# Reading a minibinder's interface with a 3'-5' exoribonuclease

The target is a 3'-5' exoribonuclease from Burkholderiaceae, or possibly one domain of it. The surface covered by the binder centres on a loop where hydrophobic and acidic side chains lie side by side, next to a helix with further acidic groups. The binder is a largely helical protein of 93 residues.

Target sequence: MRFFVDTEFTDFIDCDLISVAVVAEDGREFYGERSDFDRAACSEFVRAAVLPQLGQPPGRSFTRDALRIALLAWLEQFAGTPYRALCFDYAGDWELLLDLVHELPPGWQALQVNAQIDPTRIEDYYRTHGGRHHALNDARANCYAMKG

Starting binder: GRRLTPEELEELFAEDSPFYRPLKTALAIFVRKYALYEPEEPKSEEELFEELKAFMEENGESVERFLERLEAGEVSEEEFARKLGRAYLFRPR

Every structure here is computed, and every statement about binding comes from a predicted assessment of the interface, not a measurement.

At the start, the binder's helices 3 to 5 gather around the target loop that runs from Asp11 to Cys15, while the binder's C-terminal tail reaches the target's Phe12, Tyr90, Ala91 and Glu95. Each trial makes substitutions in the current lead, the best binder so far, and is compared with it.

## Trial 1: Leu52 to Phe, Leu89 to Tyr, Arg91 to Lys

Leu52 in helix 3 and Leu89 in the tail have no lasting contact with the target, while Arg91 rests against the target's Phe12. Following these substitutions, the target is predicted to be bound far better than by the starting design, and the variant becomes the current lead.

Phe52 stays off the interface and Lys91 still meets Phe12. Tyr89 lies against the target's Ala91 and makes a backbone-to-backbone hydrogen bond with its Gly92. The binder also shifts, so that helix 2 joins in: Lys33 forms a salt bridge and Tyr37 a hydrogen bond with the target's Glu95, and the binder's Glu61 no longer sits near the like-charged target Glu44. This broader, better-matched interface may explain the gain, but no single substitution can take the credit.

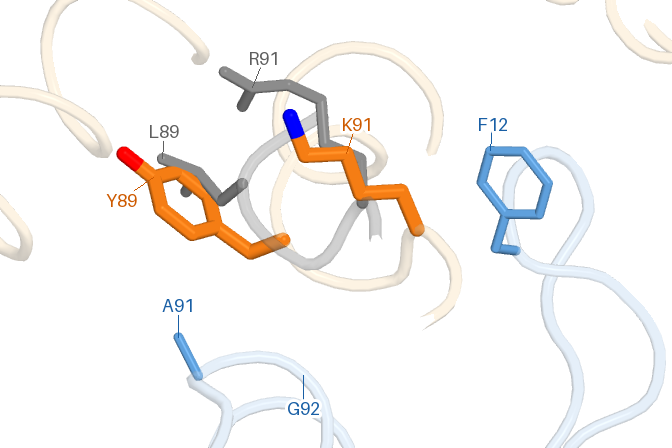
Leu89 to Tyr and Arg91 to Lys near the target's Phe12, Ala91 and Gly92, with the old binder laid onto the new pose, old side chains gray, new ones orange and target residues blue. The close-ups each come from a single predicted structure, whose polar contacts are dashed; the text follows the consensus of the predictions, so the two can differ.

## Trial 2: Lys33 to His

Lys33, in helix 2, lies along the target's Glu95 and forms a salt bridge with it. The predicted binding verdict for histidine here is much worse, so lysine stays.

The variant cannot be placed on the target with confidence. Histidine is shorter than lysine and mostly uncharged at neutral pH, so it probably cannot supply the positive charge that this carboxylate favors.

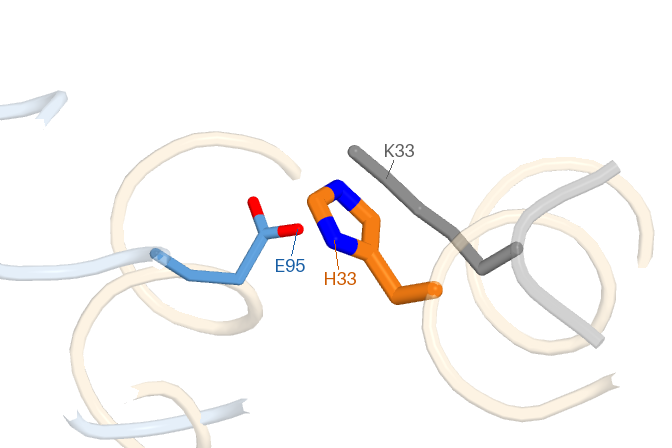
Lys33 to His beside the target's Glu95, with the variant laid onto the earlier design's pose.

## Trial 3: Arg86 to Tyr

From helix 5, Arg86 rests on the target's Glu95 and pairs its charge with both Glu95 and Asp99. The tyrosine variant is predicted to bind far less strongly, and the current lead stands.

Tyr86 still touches Glu95, but a neutral ring cannot form salt bridges. The binder's Lys83 also loses its bridge to the target's Asp14. Charge, more than bulk, seems to be what suits this acidic patch.

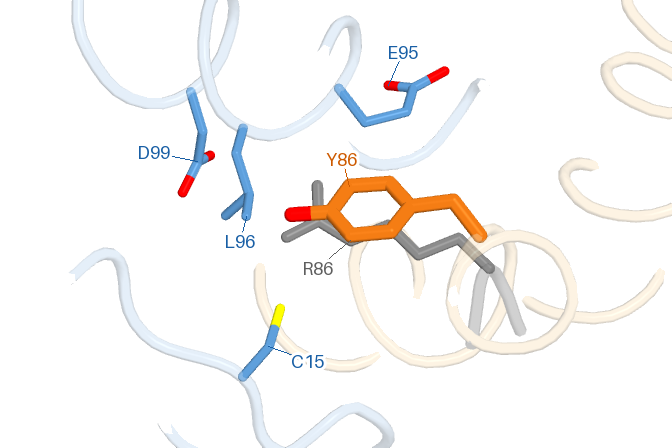
Arg86 to Tyr among the target's Cys15, Glu95, Leu96 and Asp99.

## Trial 4: Glu68 to Arg, Phe90 to Ser

Glu68, in helix 4, has no regular target contact. Phe90, in the tail, nestles among the target's Phe9, Phe12, Cys15, Gly92, Glu95 and Leu96. With both substitutions in place, the modelled binder falls far short of the current lead, and neither is kept.

Arg68 stays clear of the target, and Ser90 only grazes the target's Phe12 and Tyr90. The binder's Lys83 again loses its salt bridge. A small polar side chain leaves a mostly hydrophobic pocket empty, which makes serine the likelier cause.

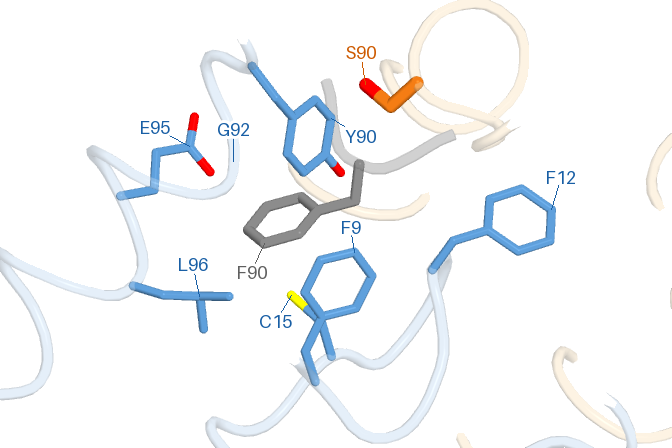
Phe90 to Ser, with target residues including Phe9, Phe12, Cys15 and Leu96.

## Trial 5: Arg69 to Pro, Lys83 to Phe, Arg86 to Lys

Arg69 in helix 4 and Lys83 in helix 5 each form a salt bridge with the target's Asp14, and Lys83 also hydrogen-bonds to the backbone of its Cys15. Arg86 pairs with the target's Glu95 and Asp99. This variant is one to drop, with far weaker predicted binding.

No reliable pose emerges. Asp14 is stripped of its positive partners, proline may disrupt helix 4, and lysine has less reach than arginine. Any of these could contribute.

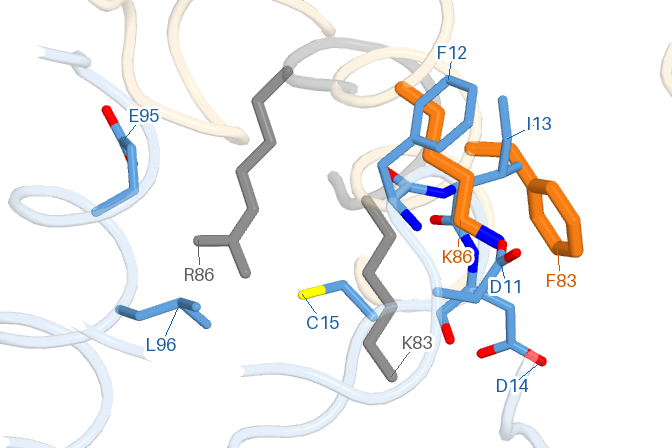
Arg86 to Lys and Lys83 to Phe near the target's Asp14, Cys15 and Glu95, with the variant laid onto the earlier design's pose.

## Trial 6: Lys83 to Asn, Leu84 to Gly, Phe90 to Arg

Lys83 holds the target's Asp14 and Cys15, Leu84 lies against its Ile13, and Phe90 fills the pocket beside its Phe12. After these substitutions, the target is expected to be bound far more weakly, so the current lead is unchanged.

The binder's placement becomes uncertain. Asparagine removes a charge, glycine removes a hydrophobic contact and tends to loosen helices, and arginine brings charge to a greasy pocket. Their effects cannot be separated.

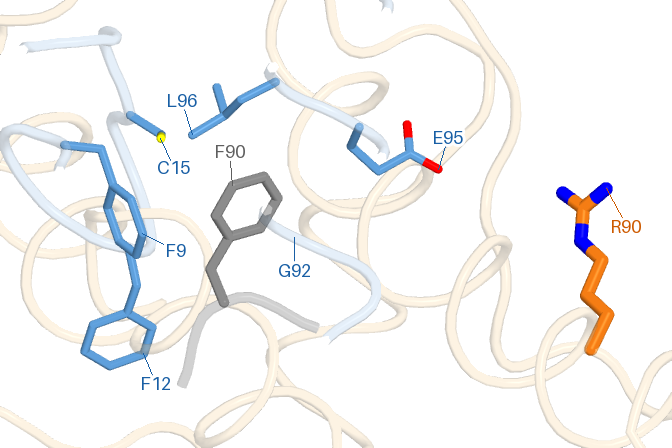
Phe90 to Arg among the target's Phe9, Phe12, Cys15 and Leu96, with the variant laid onto the earlier design's pose.

## Trial 7: Glu68 to Arg

Glu68, which has no steady partner on the target, is now changed alone. The computed verdict is improved binding, and Arg68 enters the current lead.

Arg68 makes no steady contact either. The tail rearranges, with Lys91 and Pro92 settling on the target's Tyr90 as Arg93 leaves it and Pro92 leaves the target's Phe12. These contacts do not clearly explain the gain, though a more positive binder may suit an acidic surface at a distance. The result also points to Ser90 as the problem in trial 4.

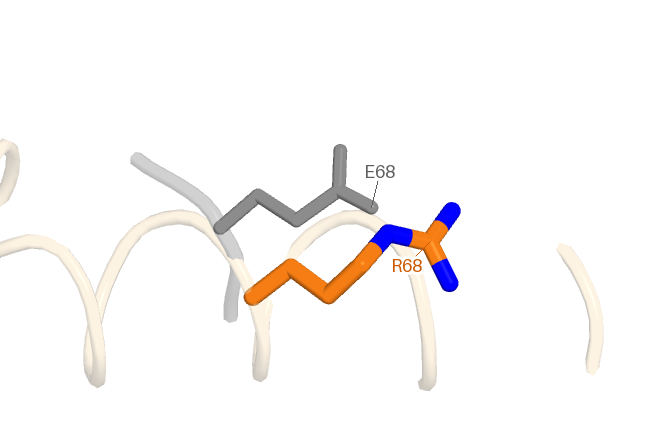
Glu68 to Arg, with no target residue close enough to be drawn.

## Trial 8: Ala87 to Tyr, Pro92 to Leu

Ala87, in helix 5, sits against the target's Ile13, and Pro92 against its Tyr90. The variant is predicted to bind much less strongly and is set aside.

Leu92 keeps the Tyr90 contact, but Tyr87 loses Ile13 and merely brushes the target's Phe12. The binder's Lys91 also slips off Tyr90. The ring may be too large for alanine's place, although losing proline's rigidity could matter too.

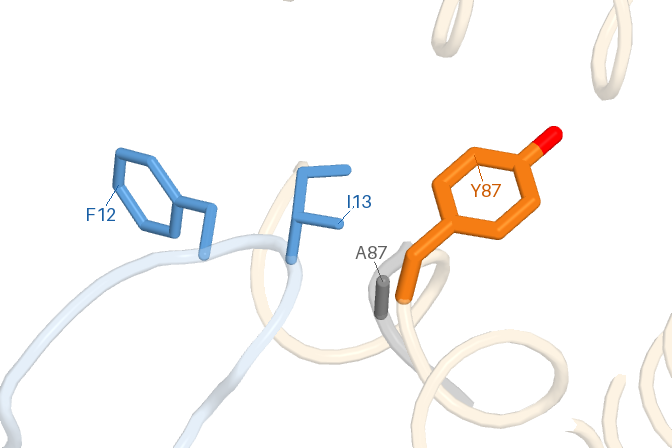
Ala87 to Tyr beside the target's Phe12 and Ile13.

## Trial 9: Asn59 to Leu, Ser62 to Asp, Phe90 to Trp

Asn59, in the loop before helix 4, and Ser62, within that helix, both touch the target's Ile13. Phe90 occupies its pocket. With these substitutions in place, the binder is predicted to underperform the current lead badly, and they are discarded.

No dependable pose is found. Asp62 would bring negative charge close to the target's Asp11, tryptophan may overfill the pocket, and leucine may alter the binder's loop. None is tested alone.

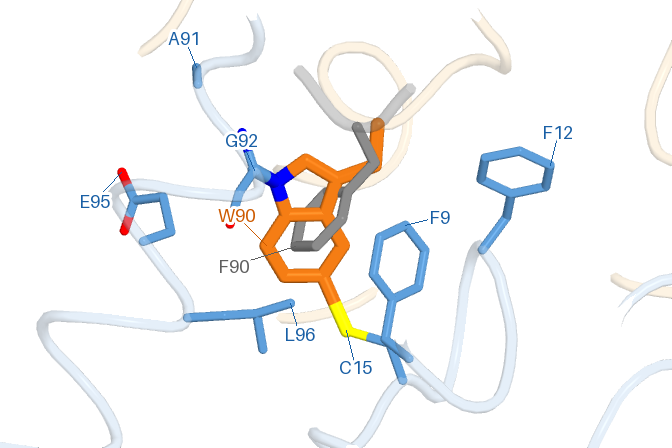
Phe90 to Trp, with target residues including Phe9, Phe12, Gly92 and Leu96.

## Trial 10: Ala87 to Glu, Pro92 to Ala, Arg93 to Ser

Ala87 touches the target's Ile13 and Pro92 its Tyr90. The terminal Arg93 lies on the target's Phe45 and forms a salt bridge with its Glu8. The variant is dropped, as its predicted binding is far poorer.

The model gives no trustworthy placement. Glutamate would press a larger, charged group against Ile13, while the shortened tail side chains would give up packing and charge pairing. Both effects are plausible.

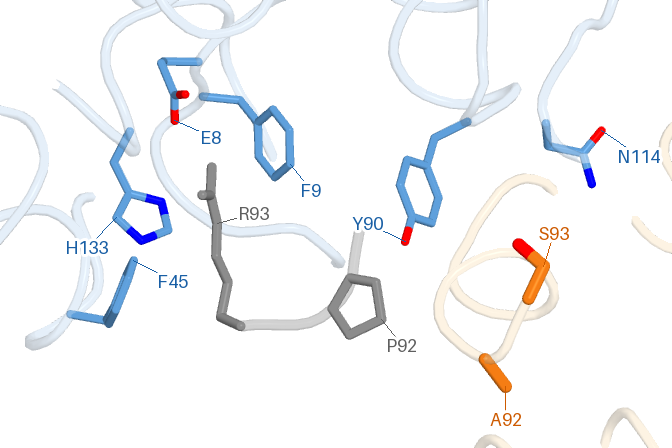
Arg93 to Ser and Pro92 to Ala near the target's Glu8, Phe45 and Tyr90, with the variant laid onto the earlier design's pose.

## Trial 11: Arg65 to Lys, Lys83 to Tyr, Phe90 to Leu

Arg65, in helix 4, forms a salt bridge with the target's Asp11. Lys83 engages the target's Asp14 and Cys15, and Phe90 sits in the pocket. Following these substitutions, the target is predicted to be held far less well, so the current lead remains.

Lys65 loses Asp11, and Tyr83 makes only glancing contacts. Leu90 touches the same pocket residues as phenylalanine did, while the binder's Lys91 and Pro92 move from the target's Tyr90 to its Phe12. The lost polar contacts are the clearest suspects, but leucine may also fill the pocket less well.

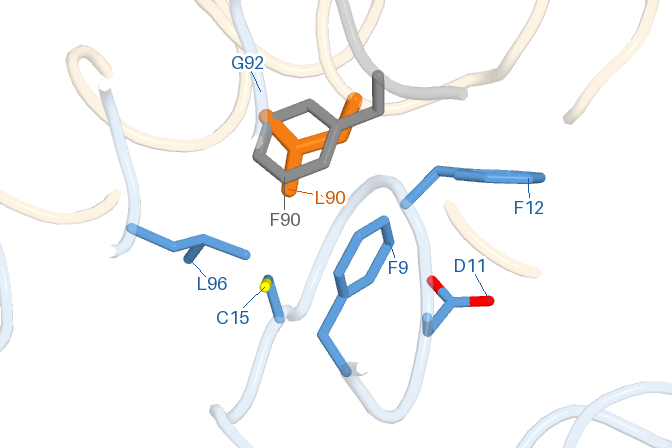
Phe90 to Leu, with target residues including Phe9, Phe12, Cys15 and Leu96.

## Trial 12: Phe55 to Thr, Leu84 to Arg, Arg86 to Gln

Phe55, in helix 3, and Leu84 both lie against the target's Ile13. Arg86 now rests on the target's Glu95 and bridges to its Asp99. The predicted verdict is sharply worsened binding, and nothing is carried forward.

The pose is again unresolved. The variant probably mismatches the target twice over, placing polar groups around hydrophobic Ile13 and withdrawing positive charge from Asp99.

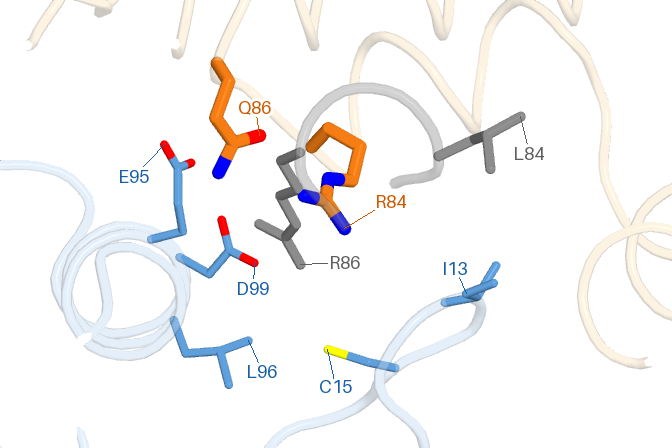
Arg86 to Gln and Leu84 to Arg near the target's Ile13, Glu95 and Asp99, with the variant laid onto the earlier design's pose.

## Trial 13: Phe66 to Tyr, Lys83 to Tyr

Phe66, in helix 4, covers the target's Ile13 and Asp14, while Lys83 bonds with its Asp14 and Cys15. The variant probably binds less strongly, according to the prediction, and is not adopted.

Tyr66 preserves phenylalanine's contacts. Tyr83 leans on Cys15 but makes neither the salt bridge nor the backbone hydrogen bond. That loss is the likelier explanation, and it fits the decline in every variant that replaces Lys83, though none changes it alone.

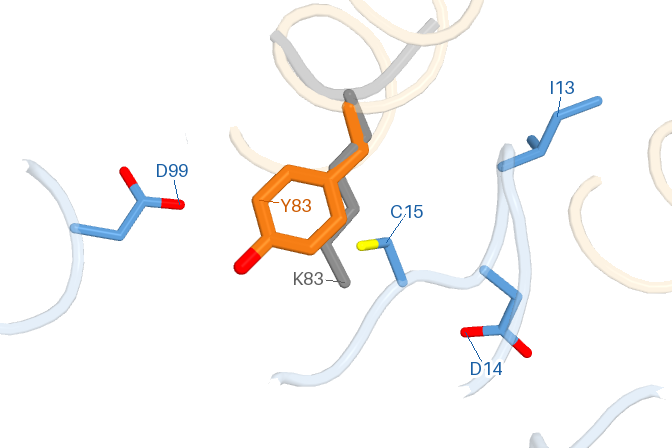
Lys83 to Tyr among the target's Ile13, Asp14, Cys15 and Asp99.

## Trial 14: Ala87 to Gln

Ala87 presents just a methyl group to the target's Ile13. With glutamine in its place, the binder is predicted to fall well behind the current lead, so alanine is retained.

Gln87 still touches Ile13, but other contacts move. The binder's Lys33 no longer lies along the target's Glu95, and its Tyr37 leaves the target's Phe88 and Ala91. A new salt bridge from Arg69 to the target's Asp38 does not compensate. This isolated substitution suggests that there is little room at position 87, in line with the tyrosine and glutamate variants.

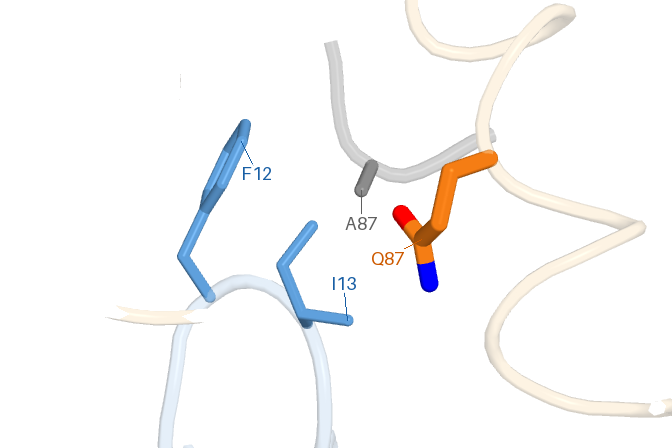
Ala87 to Gln beside the target's Phe12 and Ile13.

## Trial 15: Asn59 to Ser, Ala87 to Tyr

Asn59 and Ala87 both contact the target's Ile13. This variant is rejected, with much weaker binding expected.

It has no confidently modelled position on the target. Crowding by Tyr87 would agree with the earlier results there, but serine's share is unknown.

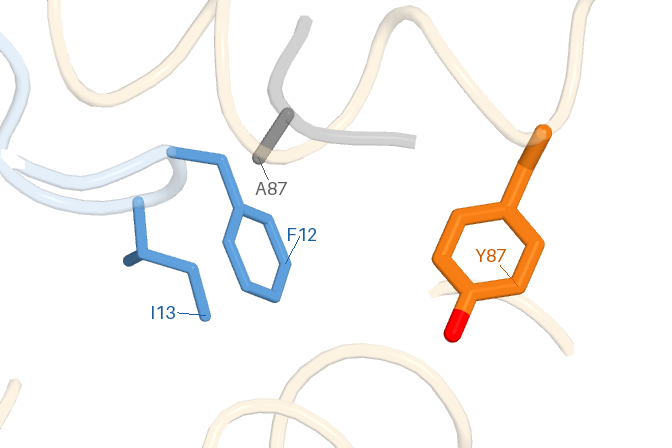
Ala87 to Tyr near the target's Phe12 and Ile13, with the variant laid onto the earlier design's pose.

## Trial 16: Arg65 to Val, Phe66 to His

Arg65 pairs with the target's Asp11, and Phe66 spans its Ile13 and Asp14. After these substitutions, the target is predicted to be bound far worse, and the current lead stays.

Val65 no longer reaches the target, His66 keeps only Ile13, and the binder's Lys83 loses its hydrogen bond to the target's Cys15. A smaller, more polar ring and a missing charge may both loosen the hold on this loop.

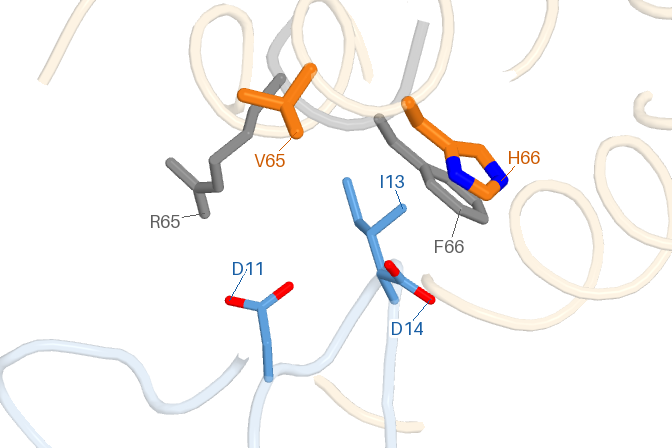
Phe66 to His and Arg65 to Val beside the target's Asp11, Ile13 and Asp14.

## Trial 17: Glu38 to Arg, Phe55 to Leu

Glu38, in the loop after helix 2, has no persistent target contact, while Phe55 rests on the target's Ile13. The predicted binding verdict is an improvement, and both substitutions join the current lead.

Arg38 stays off the interface and Leu55 only skims Ile13. The binder's Arg65 even loses its bridge to the target's Asp11, and Tyr89 no longer lies on the target's Ala91. Contacts therefore do not explain the gain. Swapping an acid for arginine echoes trial 7, but the effect of Leu55 cannot be separated from it.

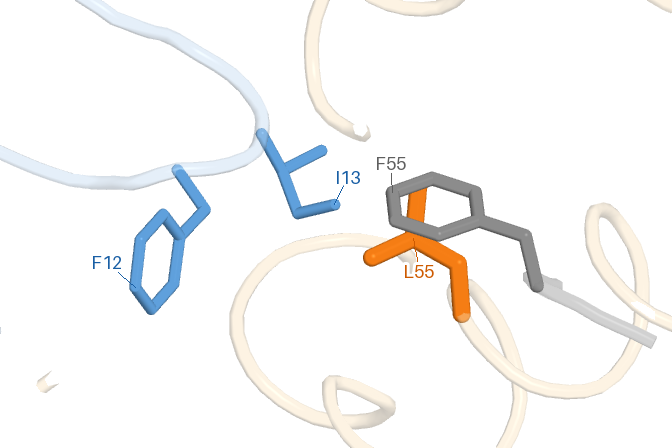
Phe55 to Leu beside the target's Phe12 and Ile13.

## The final design

The best design overall comes from trial 17. It carries Glu38 to Arg, Leu52 to Phe, Phe55 to Leu, Glu68 to Arg, Leu89 to Tyr and Arg91 to Lys. It is predicted to bind far better than the starting design, with a confidently modelled interface.

Final binder: GRRLTPEELEELFAEDSPFYRPLKTALAIFVRKYALYRPEEPKSEEELFEEFKALMEENGESVERFLRRLEAGEVSEEEFARKLGRAYYFKPR

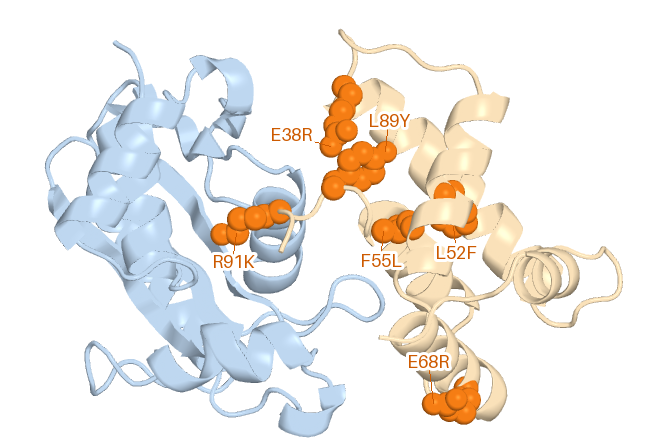
The whole final complex, with the target pale blue, the binder pale orange and side chains that differ from the start shown as orange spheres.

## What this target wants from a binder

The predictions favor a snug hydrophobic core. The binder's Phe90 fills the pocket formed by the target's Phe9, Phe12, Cys15, Gly92 and Leu96. Its Val63, Phe66, Leu84 and Ala87 surround the target's Ile13, with Asn59 and Ser62 alongside and Ser62 hydrogen-bonding to the target's Asp11. Position 87 appears to need a very small side chain, and no variant replacing Phe90 does as well.

Around that core, they favor long, positive side chains facing the target's acids: Lys33 at Glu95, Arg69 and Lys83 at Asp14, Arg82 and Arg86 at Asp99, Lys91 at Asp138 and Arg93 at Glu8. Single substitutions support Lys33 and Arg86 most directly, whereas the bridge from Arg65 appears dispensable. The binder's Tyr37 and the backbone of Tyr89 add hydrogen bonds to the target's Glu95 and Gly92, and exchanging glutamate for arginine outside the interface can help.

The predictions argue against enlarging Ala87, putting a polar or charged side chain at position 90, and neutralizing Lys33, Arg86 or, less certainly, Lys83.